Q: This site on a peptidylprolyl isomerase mixes aromatic and aliphatic side chains with charged residues and exposed backbone. How does a nanobody cover the greasy parts without stranding the polar groups that lose their water?

The target sequence is: MGVTVETLSPGDGVSFPRKGDTVQMHYVGTLKADGSKFDSSRDRNKPFVTQIGVGKVIRGWDEGVPQLSLGQKAILTCTPDYAYGAGGYPPVIPPNSTLCFEVELLKIN

The starting nanobody is: QWQLVESGGGLVQAGGSLRLSCTASGRISDDDYMGWYRQTAGNEREWVAFILLGNRIKYADSVKGRFTISRDNAKNTVYLQMNSLKPEDTAVYYCARLDEDFVYRDAYDYWGQGTPVTVSS

The two are predicted to dock like this:
């Protein structure tokens, strides 16, 4: 499985993003290999806003975020092919990195 | 709107030093991923030195021990001190600010115009 979803805090259980929806999220991204943080919307105090299911974000988000209901907190674990692949995004994301995102779904549309 | 302006490039003999500067039009802070890439003729750009989240600094293996990156947030400026220069350091050096949202599938970066550095033997 290219992305797995581990619930930290449940959402409403009824409102799920669909393809093309705009979501507002908080996230903290870490490298699975050493646990180091590579990015955080929480550190910037600015929710991340994106259209989901349309290829704007890495595949792990496009497939993982629709599994979240409104208000849910979860860990998305994304294999390299669902993230930045063999090339990574040097120097921030090394080649072949599995990425963990602690996310919170704040708003749908 | 972000703009980056590099300066400090030029011609220098091998073993010499140069200091590159990059001034940003917007405010820079500890949350900005900023650094330097370089490009030699006929090759893709390669990263050289970066200040990452939490003020962590990374250097490419080819420049470790010779180059030092620093940032002055009050002046909106990032510096690259290049010592013990070699002919293979000859390149156009680009200042860059990387997209802070490492969730996007495609890279989104801000680049300067580049400053040429030539190291003669």
């Amino acid at each position: 499985m290219g992305v797995t979803v581990e619930t930290l805090s449940p959402g409403d259980g009824v409102s799920f993003p669909r393809k093309g929806d705009t979501v507002q999220m908080h996230y903290v991204g870490t490298l699975k290999a050493d646990g180091s943080k590579f990015d955080s919307s929480r550190d910037r105090n600015k929710p991340f806003v994106t259209q989901i299911g349309v290829g704007k974000v890495i595949r792990g988000w496009d497939e993982g975020v629709p599994q979240l209901s409104l208000g849910q907190k979860a860990i998305l674990t994304c294999t390299p092919d669902y993230a930045y692949g063999a090339g990574g995004y040097p120097p921030v994301i090394p080649p072949n990195s599995t990425l963990c995102f602690e996310v919170e779904l704040l708003k749908i549309n | 709107q972000w703009q980056l302006v590099e300066s400090g490039g030029g011609l220098v003999q091998a073993g010499g030093s140069l200091r590159l500067s990059c001034t940003a039009s917007g405010r820079i802070s500890d949350d900005d991923y900023m650094g330097w890439y370089r490009q030699t003729a006929g090759n893709e750009r390669e990263w050289v030195a970066f200040i990452l989240l939490g003020n962590r600094i990374k250097y490419a293996d080819s420049v470790k021990g010779r180059f030092t990156i620093s940032r002055d947030n009050a002046k909106n400026t990032v510096y690259l001190q290049m010592n013990s220069l070699k002919p293979e350091d000859t390149a156009v050096y680009y200042c860059a600010r990387l997209d802070e949202d490492f969730v996007y599938r495609d890279a989104y970066d801000y680049w300067g115009q580049g400053t040429p550095v030539t190291v003669s033997s």

A: The structures and binding effects here are computed estimates that only experiments could confirm. Numbering runs sequentially along each chain, with no antibody scheme. At the start, the binder's CDR3 lies against target Y27, F38, F48, W61 and Y89, while binder W47 and F50 rest on target P91. Each round mutates the best design so far, called the parent.

Q: Does F102P weaken or strengthen the binder's grip?

A: It is predicted to weaken it greatly, so the parent stays. In CDR3, F102 packs against target F38, D39, Y89 and V92, and its backbone hydrogen-bonds to D39. With proline, no reliable bound structure emerges. Proline lacks an amide hydrogen and restricts the backbone, either of which could upset this loop.

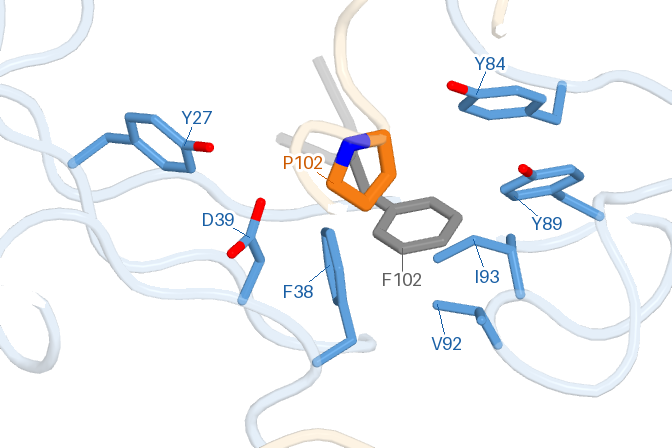
F102P near target Y27, F38, D39, Y89 and V92, with the old side chain gray, the new one orange and target residues blue. These views use one predicted model apiece and draw its polar contacts as dashes; the text counts only contacts that most of the models share.

Q: Predict the effect of Y104I on complex formation.

A: It is predicted to leave it about the same, and is not kept. Like tyrosine, isoleucine at this CDR3 position touches target F48 and bonds through its backbone to target Y84. Binder V103 meanwhile trades contact with target V57 for F101. The tyrosine ring appears dispensable.

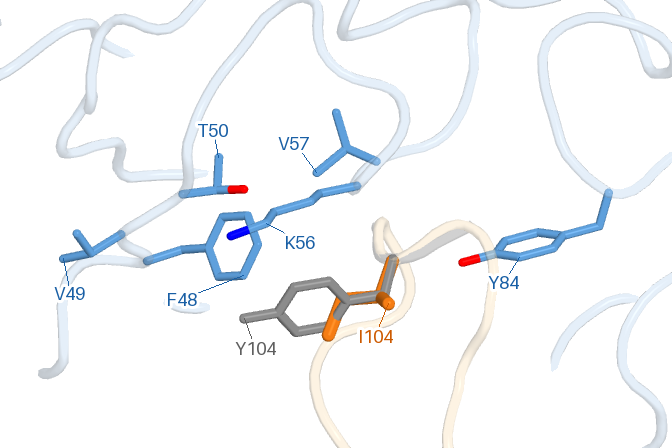
Y104I with target F48, V57 and Y84.

Q: What is the expected outcome of L53R/V103Y?

A: Probably much diminished binding, so both are dropped. In CDR2, L53 lies against target K37 and D39; arginine forms a salt bridge with D39 but approaches the like charge of target R44. Binder V103 nestles among target Y27, F48, V57 and W61. Tyrosine reaches F38, D39 and F101 there, giving up F48, V57 and the backbone bond to Y84. Binder E100 also loses target R44, and binder D101 its bond to target Y27. Crowding or repulsion could be responsible, but the mutations are not separated.

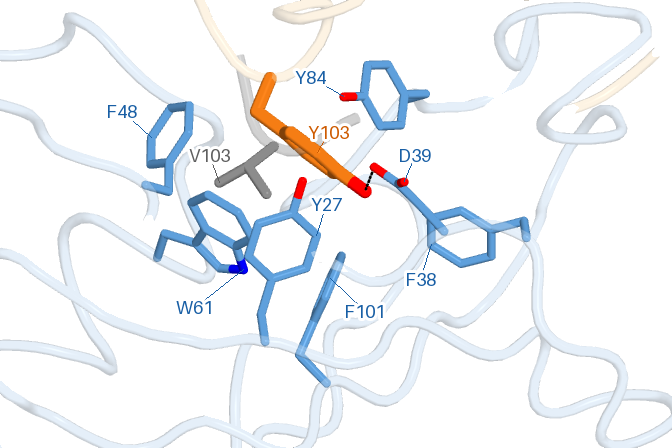
V103Y among target Y27, F38, D39, F48, W61 and F101.

Q: True or false: relative to the parent, A107N would favor binding.

A: True, by prediction, and this becomes the parent. Both alanine and asparagine at this CDR3 position lean on target Y89. The new contact is nearby, a salt bridge from binder R105 to target D62, so asparagine may help indirectly by adjusting the loop.

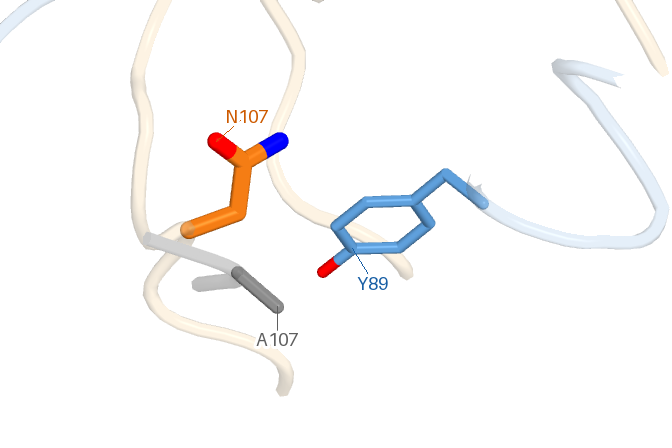
A107N beside target Y89.

Q: Can I make F102V without losing binding?

A: Yes, binding is expected to hold steady, though the parent keeps F102. Valine preserves the packing partners and the backbone bond to target D39, and adds target Y84 and I93. A smaller hydrophobic residue seems sufficient here.

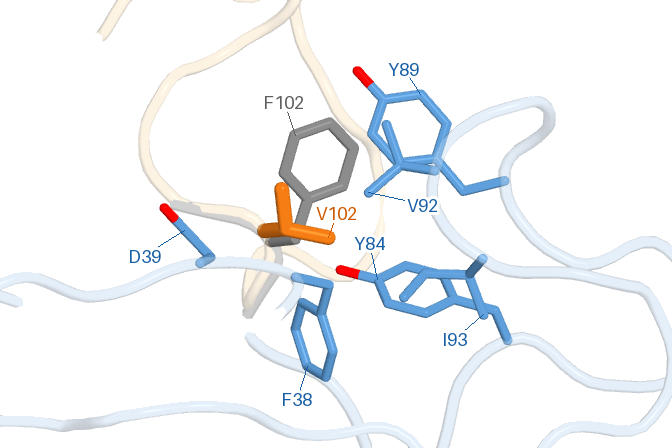
F102V with target F38, D39, Y84, Y89, V92 and I93.

Q: What's the binding outcome of L52I/D101Q?

A: A predicted reduction, so neither is kept. CDR2 position 52 only grazes the target either way. In CDR3, glutamine still touches target F48, but loses aspartate's hydrogen bond to target Y27 and salt bridge to R44. Binder E100 loses its bridge to R44 too. Those losses may outweigh relief from the like charge of target D39, although L52I could contribute.

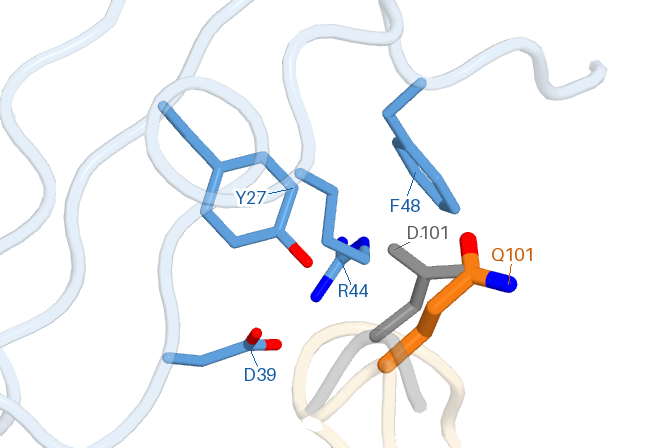
D101Q with target Y27, D39, R44 and F48.

Q: Does F50W/L98I weaken or strengthen the grip?

A: It weakens the modelled grip sharply, and the parent stands. F50 in CDR2 rests on target P91, while L98 in CDR3 brushes target Y89, P91 and V92. The variant cannot be placed with confidence. A larger ring or a branch nearer the backbone might fit this target loop poorly.

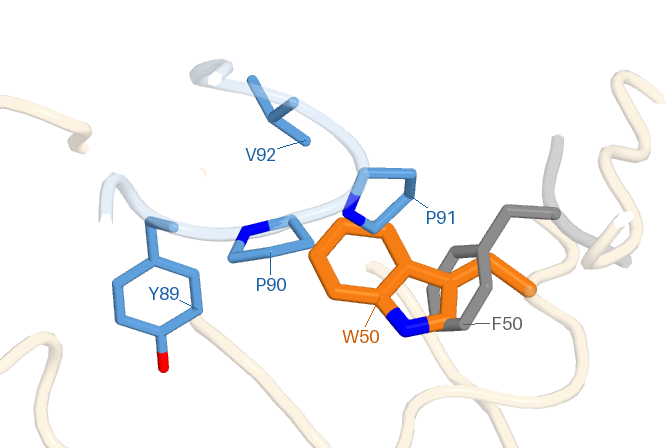
F50W by target Y89, P90, P91 and V92.

Q: Predict the effect of F50A/L53T on complex formation.

A: It is predicted to be strongly disfavored, so the pair is discarded. Again there is no trustworthy bound structure. Alanine removes the ring that covers target P91, and threonine shortens the side chain against target K37 and D39. Lost packing is plausible, but neither mutation can be singled out.

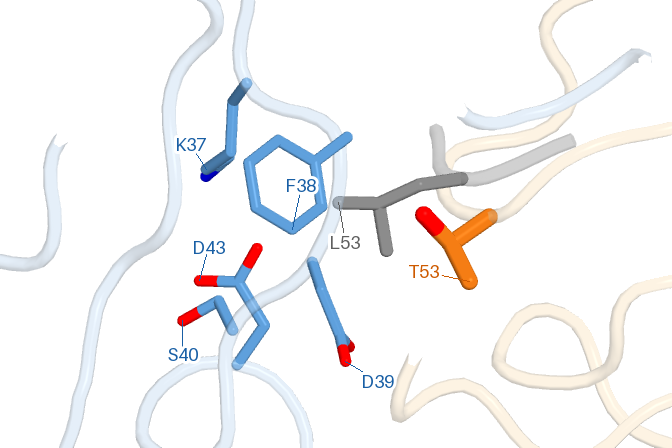
L53T, laid onto the earlier design's pose, near target K37, D39 and S40.

Q: What is the expected outcome of F102L/V103I?

A: Probably diminished binding, leaving the parent in place. Both residues keep their contacts; leucine adds a backbone bond to target Y84, and isoleucine reaches target F101. However, binder R105 loses its packing against target G55, its bond to the V57 backbone and its salt bridge with D62. Reshaping these hydrophobic residues may displace the loop further along.

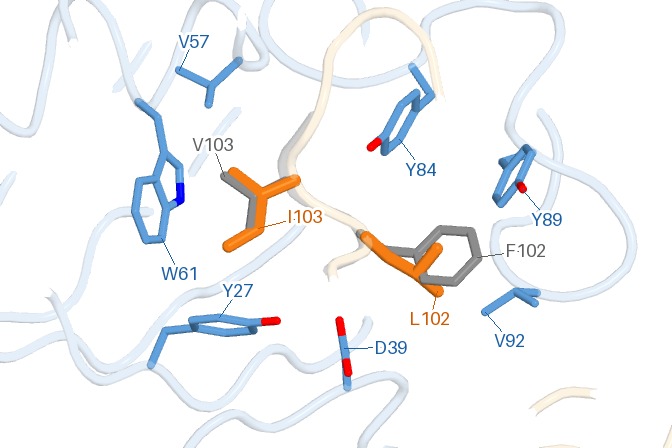
F102L/V103I among target Y27, D39, V57, W61, Y84 and Y89.

Q: True or false: D99N/Y108E would favor binding over the parent.

A: True in the predictions, and both mutations carry forward. Neither CDR3 position holds a lasting contact with the target before or after, so the contacts do not explain the gain or show which mutation matters.

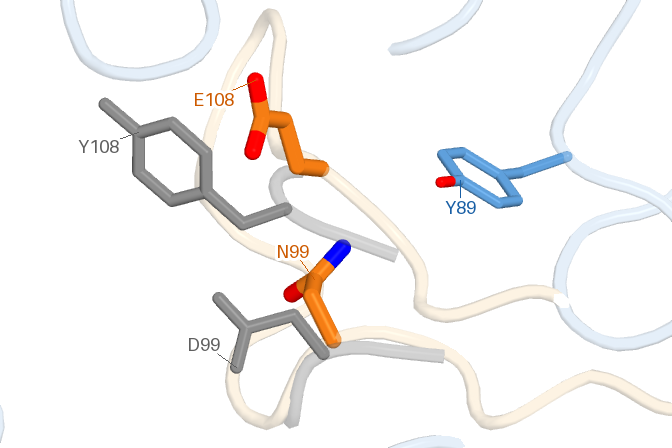
D99N/Y108E with target Y89.

Q: Can I make D31T without losing binding?

A: Yes, predicted binding holds steady, and the parent is unchanged. In CDR1, aspartate only skims target R44, whereas threonine packs against it, and binder E100 gains a salt bridge to target K46. Extra contacts need not bring a net benefit, perhaps because these charged groups are already well served by water.

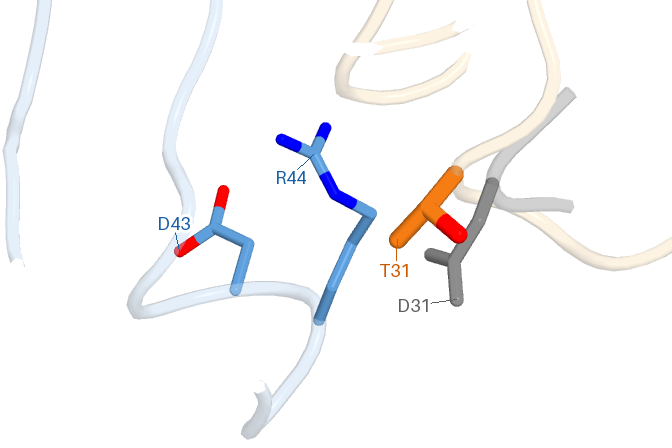
D31T near target D43 and R44.

Q: What's the binding outcome of N55W?

A: A computed reduction, so N55 stays. Neither side chain at this CDR2 position steadily engages the target, which leaves the loss unexplained by contacts.

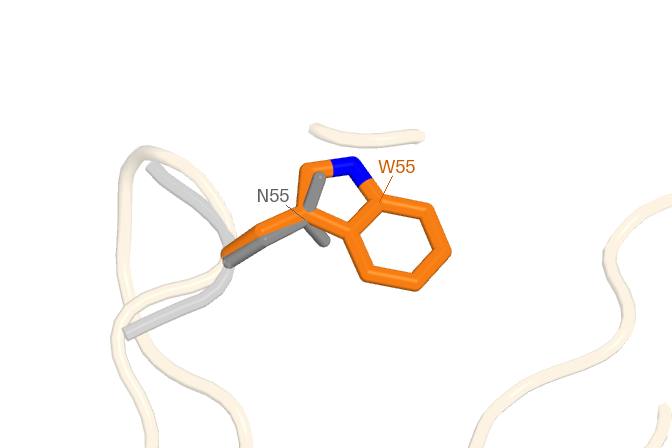
N55W, with no target residue close enough to draw.

Q: Does D101H weaken or strengthen the grip?

A: Neither, the predicted grip is essentially unchanged, and D101 remains. Histidine keeps the hydrogen bond to target Y27 and the contact with F48, while removing a negative charge beside target D39. Binder Y104 also picks up target K56. Since glutamine loses the Y27 bond, that bond may matter more than the charge.

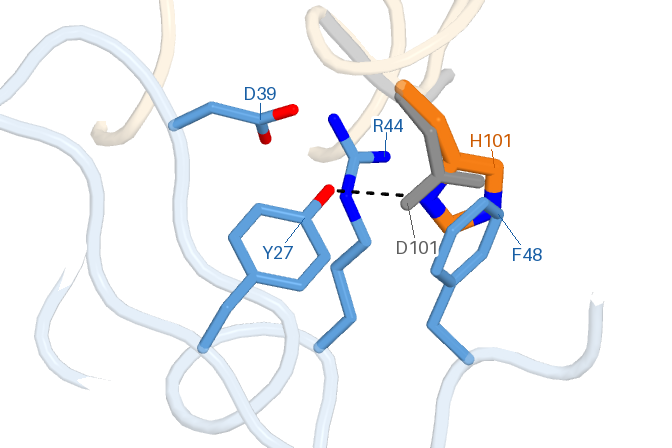
D101H with target Y27, D39, R44 and F48.

Q: Predict the effect of K58I/D101H on complex formation.

A: It is predicted to be about the same, so neither is adopted. In CDR2, binder K58 hydrogen-bonds to the backbone of target P91, and isoleucine packs against that proline instead. Histidine again holds target Y27 and F48. Trading the polar contact for a nonpolar one looks roughly even.

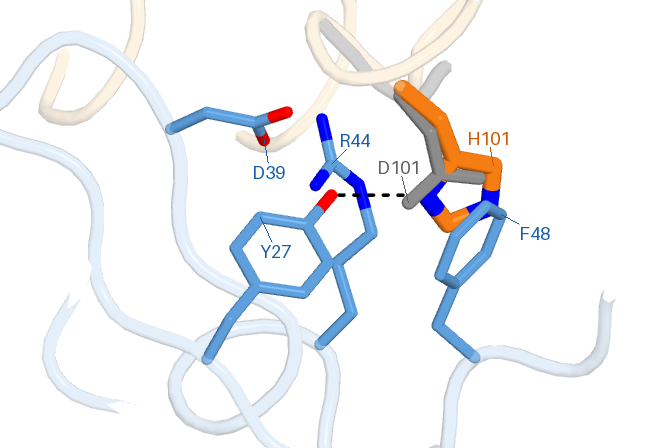
D101H, from K58I/D101H, near target Y27, D39, R44 and F48.

Q: What is the expected outcome of L53Q?

A: Probably improved binding, and it joins the parent. Leucine's packing against target K37 and D39 gives way to a hydrogen bond from glutamine to the backbone of target S40. A neutral amide plausibly suits this charged patch, offering more reach than threonine without arginine's positive charge near target R44.

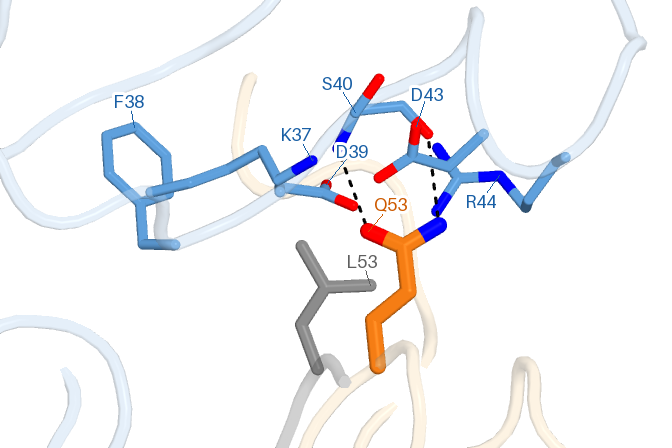
L53Q with target K37, D39, S40 and R44.

Q: True or false: on this new parent, N55W would favor binding.

A: False; it is predicted to disfavor binding heavily and is dropped. Position 55 still makes no persistent target contact, and binder N107 gaining contact with target Y89 hardly explains a loss. The bulky ring might disturb CDR2 itself, but that is conjecture.

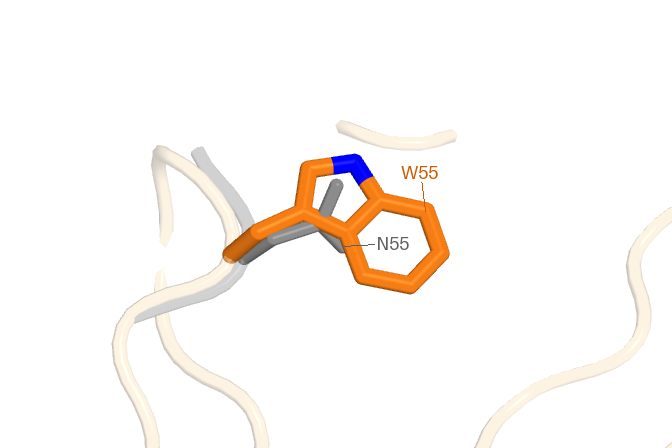
N55W, with no target residue within drawing range.

Q: Can I make D101H/F102I without losing binding?

A: Yes, binding is expected to hold steady, and the parent stays. Histidine keeps target Y27 and F48 and replaces the salt bridge to R44 with a hydrogen bond. Isoleucine, like valine, retains the contacts of position 102 and adds target Y84 and I93. Binder N107 gains target Y89, while binder R105 loses its bond to the backbone of target G55.

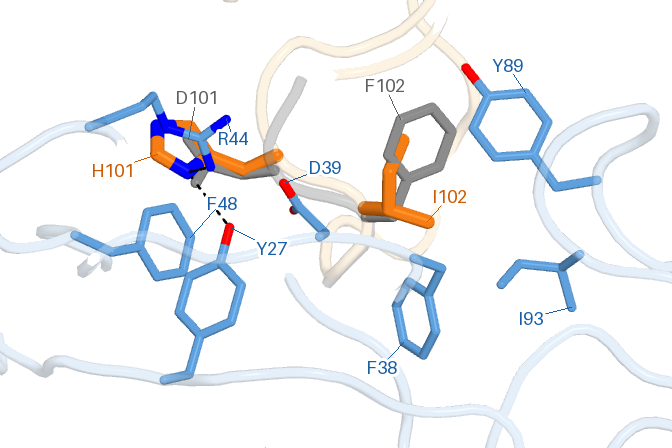
D101H/F102I among target Y27, F38, D39, R44, F48, Y89 and I93.

Q: Which design is best overall?

A: The one carrying L53Q/D99N/A107N/Y108E, which is predicted to bind far better than the start and has a confidently modelled interface.

Its sequence is: QWQLVESGGGLVQAGGSLRLSCTASGRISDDDYMGWYRQTAGNEREWVAFILQGNRIKYADSVKGRFTISRDNAKNTVYLQMNSLKPEDTAVYYCARLNEDFVYRDNEDYWGQGTPVTVSS

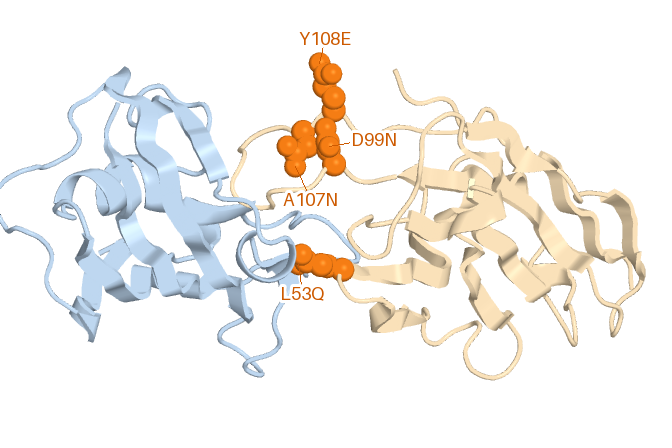
The whole final complex, with the target pale blue, the binder pale orange and side chains that differ from the start as orange spheres.

Q: So what does this target want from a binder?

A: The predictions favor a CDR3 that combines hydrophobic packing with backbone hydrogen bonds. Binder position 102 accepts phenylalanine, valine or isoleucine, and 104 tyrosine or isoleucine. Valine looks the safest fit at 103, although larger residues appear only in paired mutations. Around that core, the predictions favor aspartate or histidine at 101 to bond with target Y27, and an R105 that reaches the target backbone from G55 to V57 and the charge of D62.

At the edges, they favor glutamine at binder position 53, asparagine at 107 and the N99/E108 pair, with F50 left against target P91. They argue against proline at 102, tryptophan at 55, and the combinations that resize F50 or enlarge V103. The predicted gains come from preserving the hydrophobic core and placing polar side chains around it.